# Editing a minibinder against a dinitrogenase iron-molybdenum cofactor biosynthesis domain

The target is a dinitrogenase iron-molybdenum cofactor biosynthesis domain-containing protein from Thermoprotei.

Target sequence: MRIAVVSNCKMLQCGVEGIDGSNILILECSREGNCRIINSFTNPAVKAIRKRGKAAALTIVRYSVDAVIVSDIGPGALEEFKARSIKVFIVNEGTMVEEAVQNVVSGKISEATRPTHERGHGEHRDVSINLR

Starting binder: SEEYKEKYEKLMAKALKKEYEDDEEEYEALLELFKAMAELYNDEEEFEEFFEEFFKIFIGEDFEDYLKNQ

Structure prediction before any mutation:
Amino acid sequence: MRIAVVSNCKMLQCGVEGIDGSNILILECSREGNCRIINSFTNPAVKAIRKRGKAAALTIVRYSVDAVIVSDIGPGALEEFKARSIKVFIVNEGTMVEEAVQNVVSGKISEATRPTHERGHGEHRDVSINLR
Amino acid sequence: SEEYKEKYEKLMAKALKKEYEDDEEEYEALLELFKAMAELYNDEEEFEEFFEEFFKIFIGEDFEDYLKNQ
């Protein structure tokens, strides 16, 4: 099972962040629940002024993950993951990555079906500006 | 090699400059974003798929349609 986690650093003891947070970890987990980091990198979405959630989602889908763990997600990113049958799990910001992953793998957390906020968290384009 | 990335970077820079011509800060931020994401790819076919998705998100039209209007 392959899981993406957005976090504040590149280690299992780091805290979980929202979809446009600092870092992305790609974890490979066995059926027994043993997880290891197979890739880690700075989230490119931090460079975006708008559509940060979609930028993060575009980055994550490259890794063919089965699930994503974040503390916050807007409708744009959720839509991208849903279209690709990628499950989204929401935990409190700052939850330790290892703890969050174990809770997901063990089934203690249910899949999220709705975003945590509306569009416009850096994803909105003003229609009047776009007419340019 | 990565020569294809330079070609697509030039195409993206041209399109972003036109789309964001009155917002130099946004143009520069988006071009840097594109370059940073492009570094994550080492397969040309995967890179081209990424390019087309990025183009649709930030330019707002399909790249193939954009080419027809050039």
């Amino acid at each position: 099972m392959r899981i993406a986690v957005v976090s504040n650093c590149k280690m299992l003891q780091c805290g979980v962040e929202g979809i446009d947070g600092s870092n992305i970890l790609i974890l490979e987990c066995s059926r027994e629940g043993n997880c290891r980091i197979i890739n880690s990198f700075t989230n490119p979405a931090v460079k975006a002024i708008r559509k940060r959630g979609k930028a993060a989602a575009l980055t994550i889908v490259r890794y063919s993950v089965d699930a994503v763990i974040v503390s916050d997600i807007g409708p744009g990113a959720l839509e991208e993951f849903k279209a690709r049958s990628i499950k989204v799990f929401i935990v409190n910001e700052g939850t330790m990555v290892e703890e969050a992953v174990q809770n997901v793998v063990s089934g203690k957390i249910s899949e999220a079906t709705r975003p945590t906020h509306e569009r416009g968290h850096g994803e909105h384009r003003d229609v009047s500006i776009n007419l340019r | 090699s990565e020569e294809y990335k330079e070609k697509y970077e030039k195409l993206m820079a041209k399109a972003l400059k036109k789309e964001y011509e009155d917002d130099e800060e946004e143009y520069e931020a988006l071009l840097e974003l594109f370059k940073a994401m492009a570094e994550l790819y080492n397969d040309e076919e995967e890179f081209e798929e990424f390019f087309e998705e990025f183009f649709k998100i930030f330019i707002g039209e399909d790249f193939e349609d954009y080419l027809k209007n050039q």

Every structure and binding outcome here comes from computation, not experiment.

## 1. E25K, L40M, E52K

In the starting binder, E25 grazes target I49, L40 makes a backbone hydrogen bond to target R62, and E52 has no steady contact.

Predicted affinity is higher, and this variant becomes the baseline. K25 packs against I49, while K52 stays uninvolved. M40 keeps the hydrogen bond and adds packing against target F41, T59 and Y63. Methionine's flexible reach plausibly suits that patch, though no edit is tested alone.

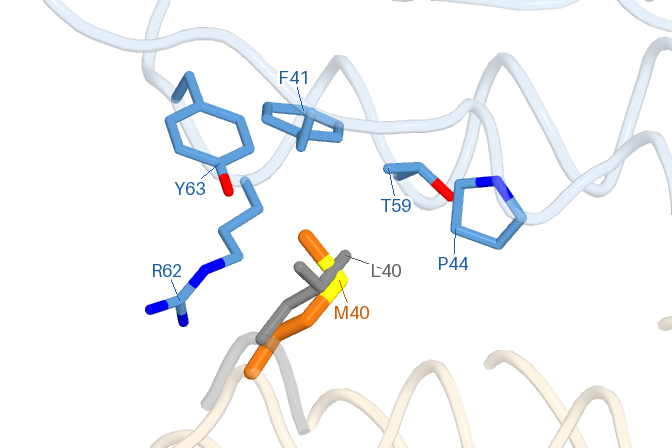
L40M beside target F41, P44, T59, R62 and Y63, with the old side chain gray, the new one orange and target residues blue. Here and below, any dashes link polar atoms that lie close in one sampled model; a bond that most other predictions lack is treated as absent in the text.

## 2. E2Q

Binder E2 sits in the N-terminal loop without a lasting target contact.

Predicted binding is essentially unchanged, so the baseline stays. Q2 makes no steady contact either, and the charge here seems to matter little.

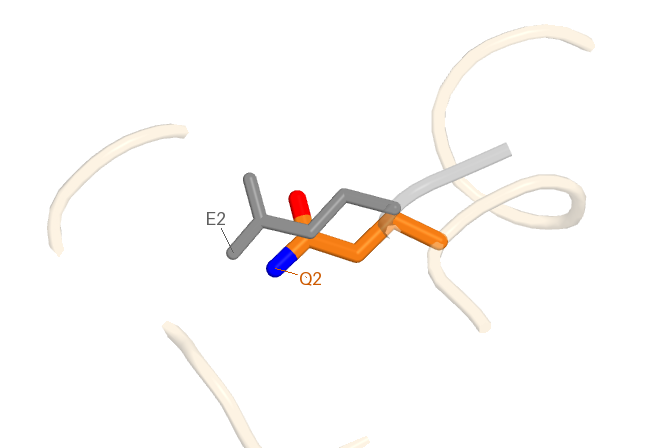
E2Q, with no target residue close enough to draw.

## 3. F50L

Binder F50, in helix 3, packs against target L58.

The edit is predicted to weaken binding greatly and is dropped. No reliable pose emerges. Leucine is also hydrophobic, so the position probably needs the ring's size or shape, either to cover L58 or to support the binder's helices.

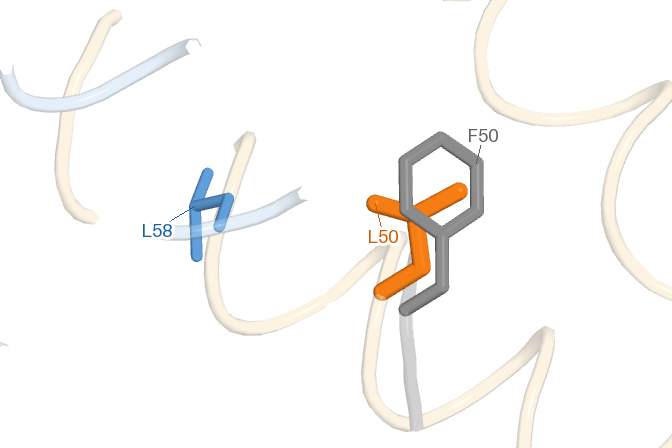
F50L beside target L58.

## 4. M37E

Binder M37, in helix 2, rests against target P44, L58 and T59.

Predicted binding is far weaker, and methionine stays. The model cannot place the variant confidently. A likely cause is the cost of stripping water from a carboxylate to bury it in a mostly nonpolar patch.

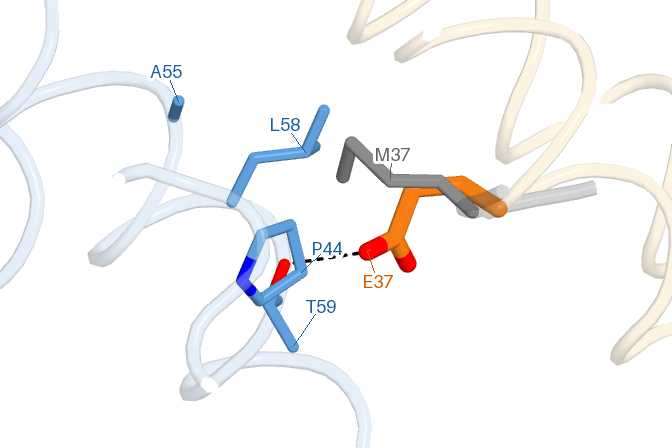
M37E among target P44, A55, L58 and T59.

## 5. M37Y, Y41Q, I57E

Besides M37 on its patch, this trial changes loop residue Y41, which lies against target R62, and helix 3 residue I57. That isoleucine packs on target K51 and K54 and has a backbone hydrogen bond to K51.

By the model, the variant is much less likely to bind, and it is discarded without a dependable pose. Tyrosine may crowd position 37, while the other edits remove surfaces that pack against long basic side chains. Their shares cannot be separated.

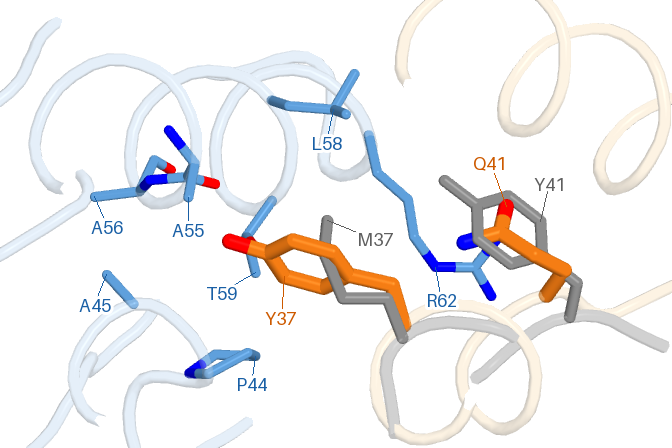
M37Y and Y41Q laid onto the earlier pose, near target P44, L58, T59 and R62.

## 6. E26D, A29V, M37Y

In helix 2, binder E26 touches target I49 and R50 and forms a salt bridge with R50. A29 also touches I49, and M37 meets target P44, L58 and T59.

Predicted affinity is much lower, so the baseline holds. The pose is uncertain. Aspartate shortens the reach toward R50, and valine and tyrosine add bulk where space may be tight.

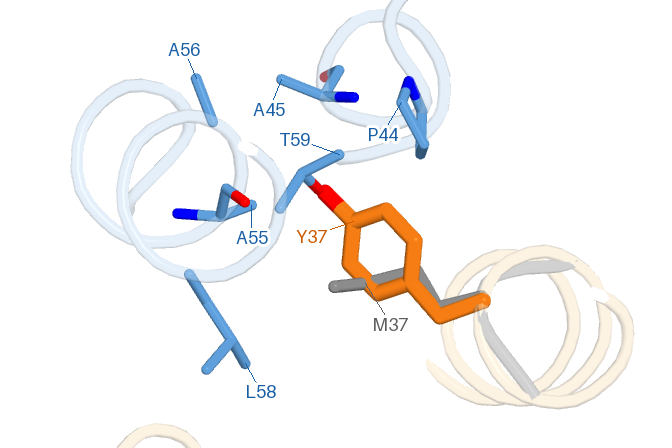
M37Y laid onto the earlier pose, near target P44, A55, L58 and T59.

## 7. A13K

Binder A13 lies in helix 1 and has no steady contact with the target.

Predicted binding is stronger, and K13 joins the baseline. The lysine has no steady contact either, so the contacts do not explain the gain.

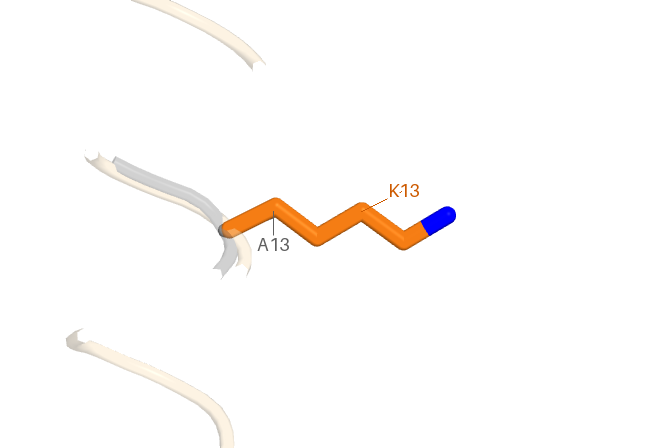
A13K, with no target residue within drawing range.

## 8. E26Q, F50Y, F58H

In this baseline, binder E26 packs on target I49, F50 on target L58, and helix 3 residue F58 on target K51.

Together the edits are predicted to weaken binding sharply, and none is kept. No trustworthy pose results. Making both phenylalanines more polar may spoil their packing, though losing the charge at 26 could also contribute.

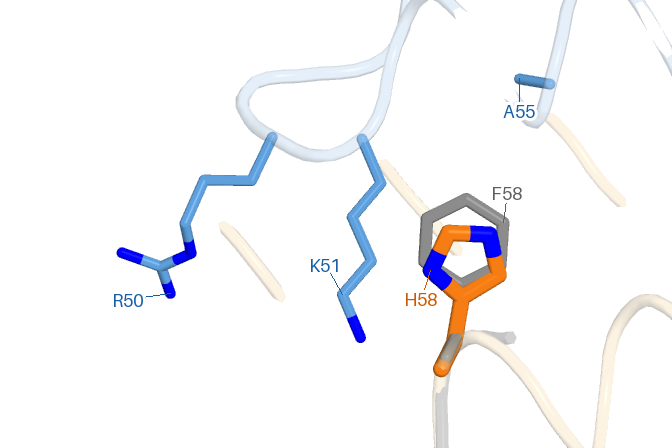
F58H laid onto the earlier pose, near target R50, K51 and A55.

## 9. A36E, M40L, E53H

Binder A36 touches target K47, and M40 covers target F41, T59 and Y63 while hydrogen-bonding to R62. Binder E53 packs on target L58, close to the like-charged target E80.

Predicted affinity is far lower, and the variant, which has no convincing pose, is set aside. Neither an acid near K47 nor removal of the acid near E80 rescues it. Glutamate may be too large at 36, and leucine probably gives up methionine's extra packing.

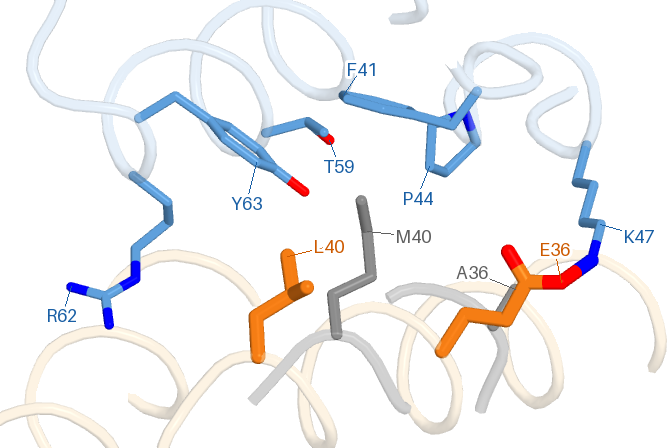
M40L and A36E near target F41, K47, T59, R62 and Y63.

## 10. E26V, M37E, I57W

Binder E26 contacts target I49, M37 sits on target P44, L58 and T59, and I57 lies against target K51 and K54.

The model rates this variant much less likely to bind, leaving the baseline in place. It finds no reliable pose. M37E alone causes a large predicted loss in trial 4, so little can be learned about the other edits.

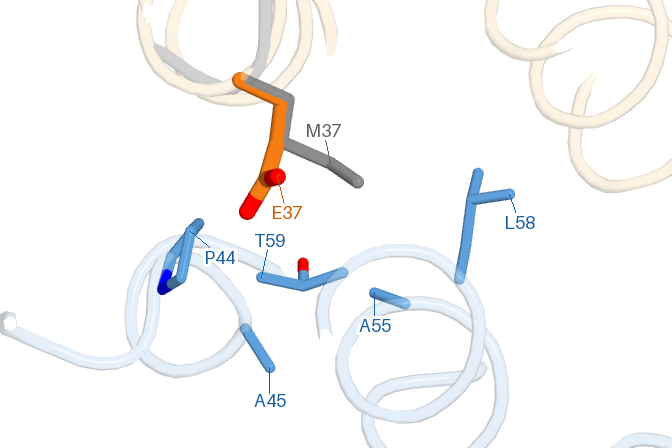
M37E laid onto the earlier pose, near target P44, A55, L58 and T59.

## 11. Y41E

Binder Y41, just past helix 2, packs against target R62.

Predicted binding is much weaker, so tyrosine stays. E41 does form a salt bridge with R62, but binder M40 loses its backbone hydrogen bond to that arginine. Binder L33 also loses its packing on target K47, as does binder I57 on target K51. The ring apparently helps seat the wider interface in a way that a charge pair cannot.

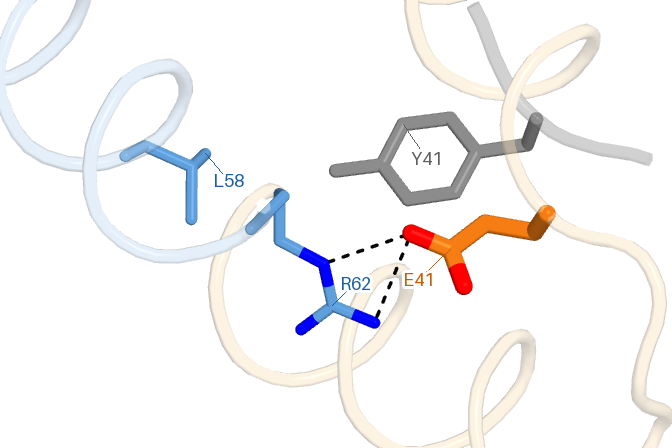
Y41E beside target L58 and R62.

## 12. D23S, L33R, Y41H

Binder loop residue D23 has no steady contact. L33, in helix 2, packs on target P44 and K47, and Y41 on target R62.

Predicted affinity is lower by a wide margin, and the edits are dropped. The placement is unreliable. Arginine would bring positive charge close to K47, and histidine offers R62 a smaller ring. Either could hurt.

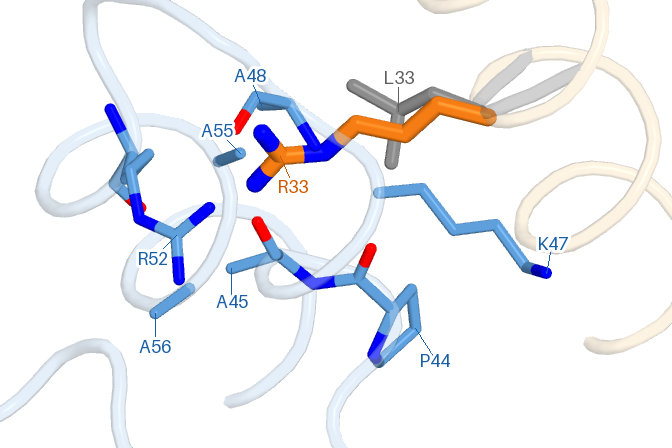
L33R laid onto the earlier pose, near target P44, K47, A48 and R52.

## 13. A29Q, L33E, E46Y

Binder A29 meets target I49, L33 meets target P44 and K47, and helix 3 residue E46 only brushes target R62.

The combination is predicted to weaken binding severely and is not carried forward. Again the pose is unresolved. Variants with either charge at 33 fare badly, which suggests a need for nonpolar packing, although both carry other edits.

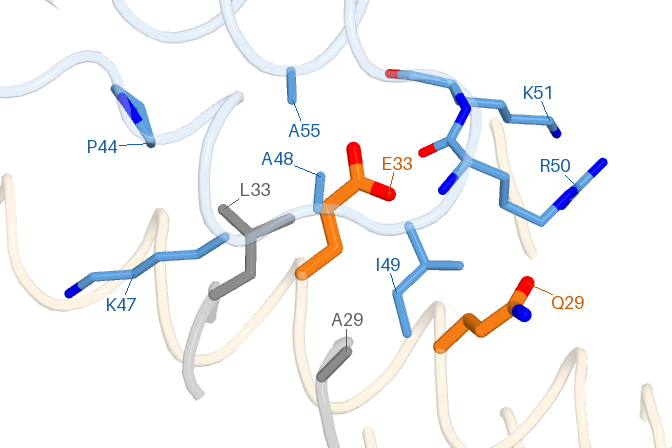
L33E and A29Q near target P44, K47, A48 and I49.

## 14. Y20F, F54W, F58V

Binder Y20, in helix 1, has no lasting target contact. In helix 3, F54 packs on target L58 and F58 on target K51.

Predicted binding is far weaker, and the baseline is retained. No confident placement is found. Hydrophobicity alone seems insufficient: tryptophan may overfill one site while valine underfills the other.

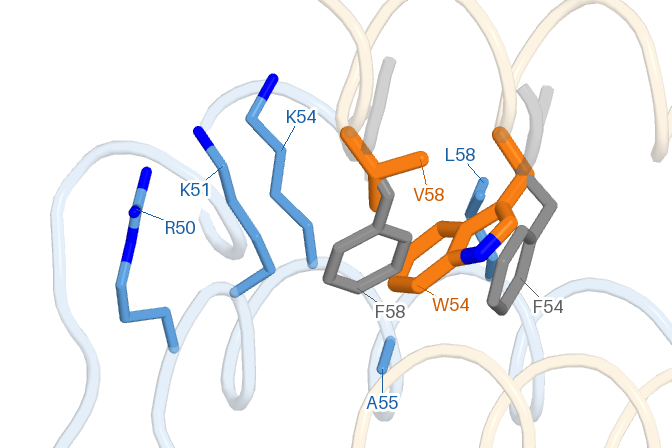
F54W and F58V near target K51, K54, A55 and L58.

## 15. E28K, L30N, E39K

Binder E28, L30 and E39 all lie in helix 2 without steady target contacts.

This variant is more likely to bind, by the model, and becomes the baseline. The new residues make no steady contacts either, leaving the gain unexplained. Simple charge attraction is doubtful, since the edits add positive charge and the target site is already rich in lysine and arginine.

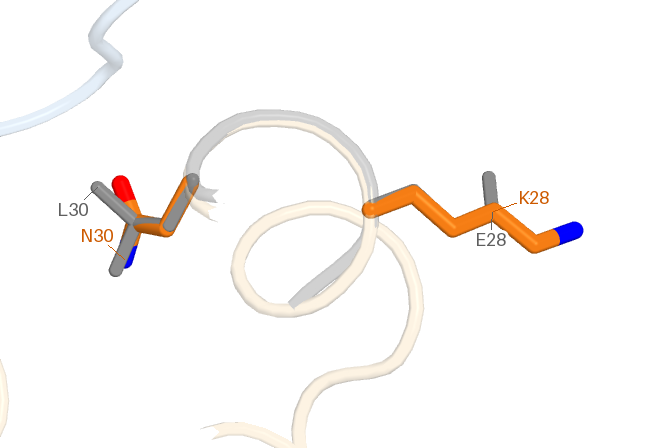
E28K and L30N, with the old binder laid onto the new pose and no target residue close enough to draw.

## 16. E26D

Binder E26 now packs against target R50 and forms a salt bridge with it.

Predicted affinity is much lower, so glutamate stays. D26 keeps the salt bridge but loses the packing, and a new salt bridge between binder E53 and target R84 does not compensate. Glutamate's extra methylene probably lets it lie along the arginine while pairing with its charge.

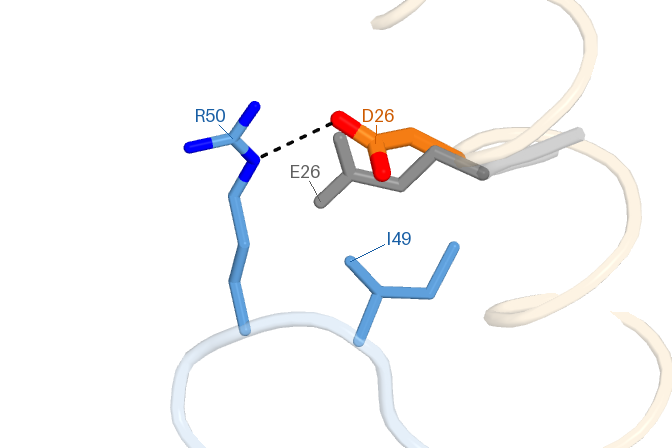
E26D beside target I49 and R50.

## The final design and what the target favors

The best design comes from trial 15 and carries A13K, E25K, E28K, L30N, E39K, L40M and E52K. Its modelled interface is confident, and its predicted binding is far stronger than the starting binder's.

Final binder: SEEYKEKYEKLMKKALKKEYEDDEKEYKANLELFKAMAKMYNDEEEFEEFFKEFFKIFIGEDFEDYLKNQ

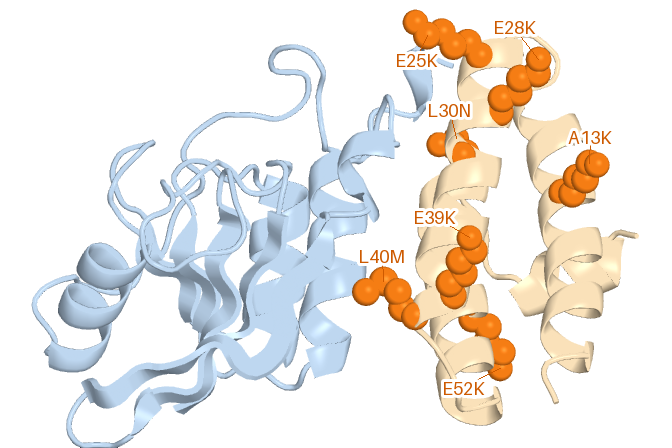
The final complex, with the target pale blue, the binder pale orange and side chains that differ from the start as orange spheres.

The predictions favor a well-fitted nonpolar center on binder helices 2 and 3. Binder M37 covers target P44, L58 and T59, with F50 and F54 also on L58. Single edits argue against an acid at 37 or a smaller leucine at 50. Grouped edits support, less firmly, M40 against target F41, T59 and Y63, L33 against target P44 and K47, and small alanines at 29 and 36.

Around that center, the predictions favor packing along the target's basic side chains: binder Y41 on R62, I57 and F58 on K51, and full-length E26 on R50. Binder K25 adds packing on target I49, and binder E46 pairs with R62. Lysines away from the contact surface accompany every predicted gain, for reasons the contacts do not reveal. Avoid burying charge, resizing the central side chains or trading packing for a salt bridge.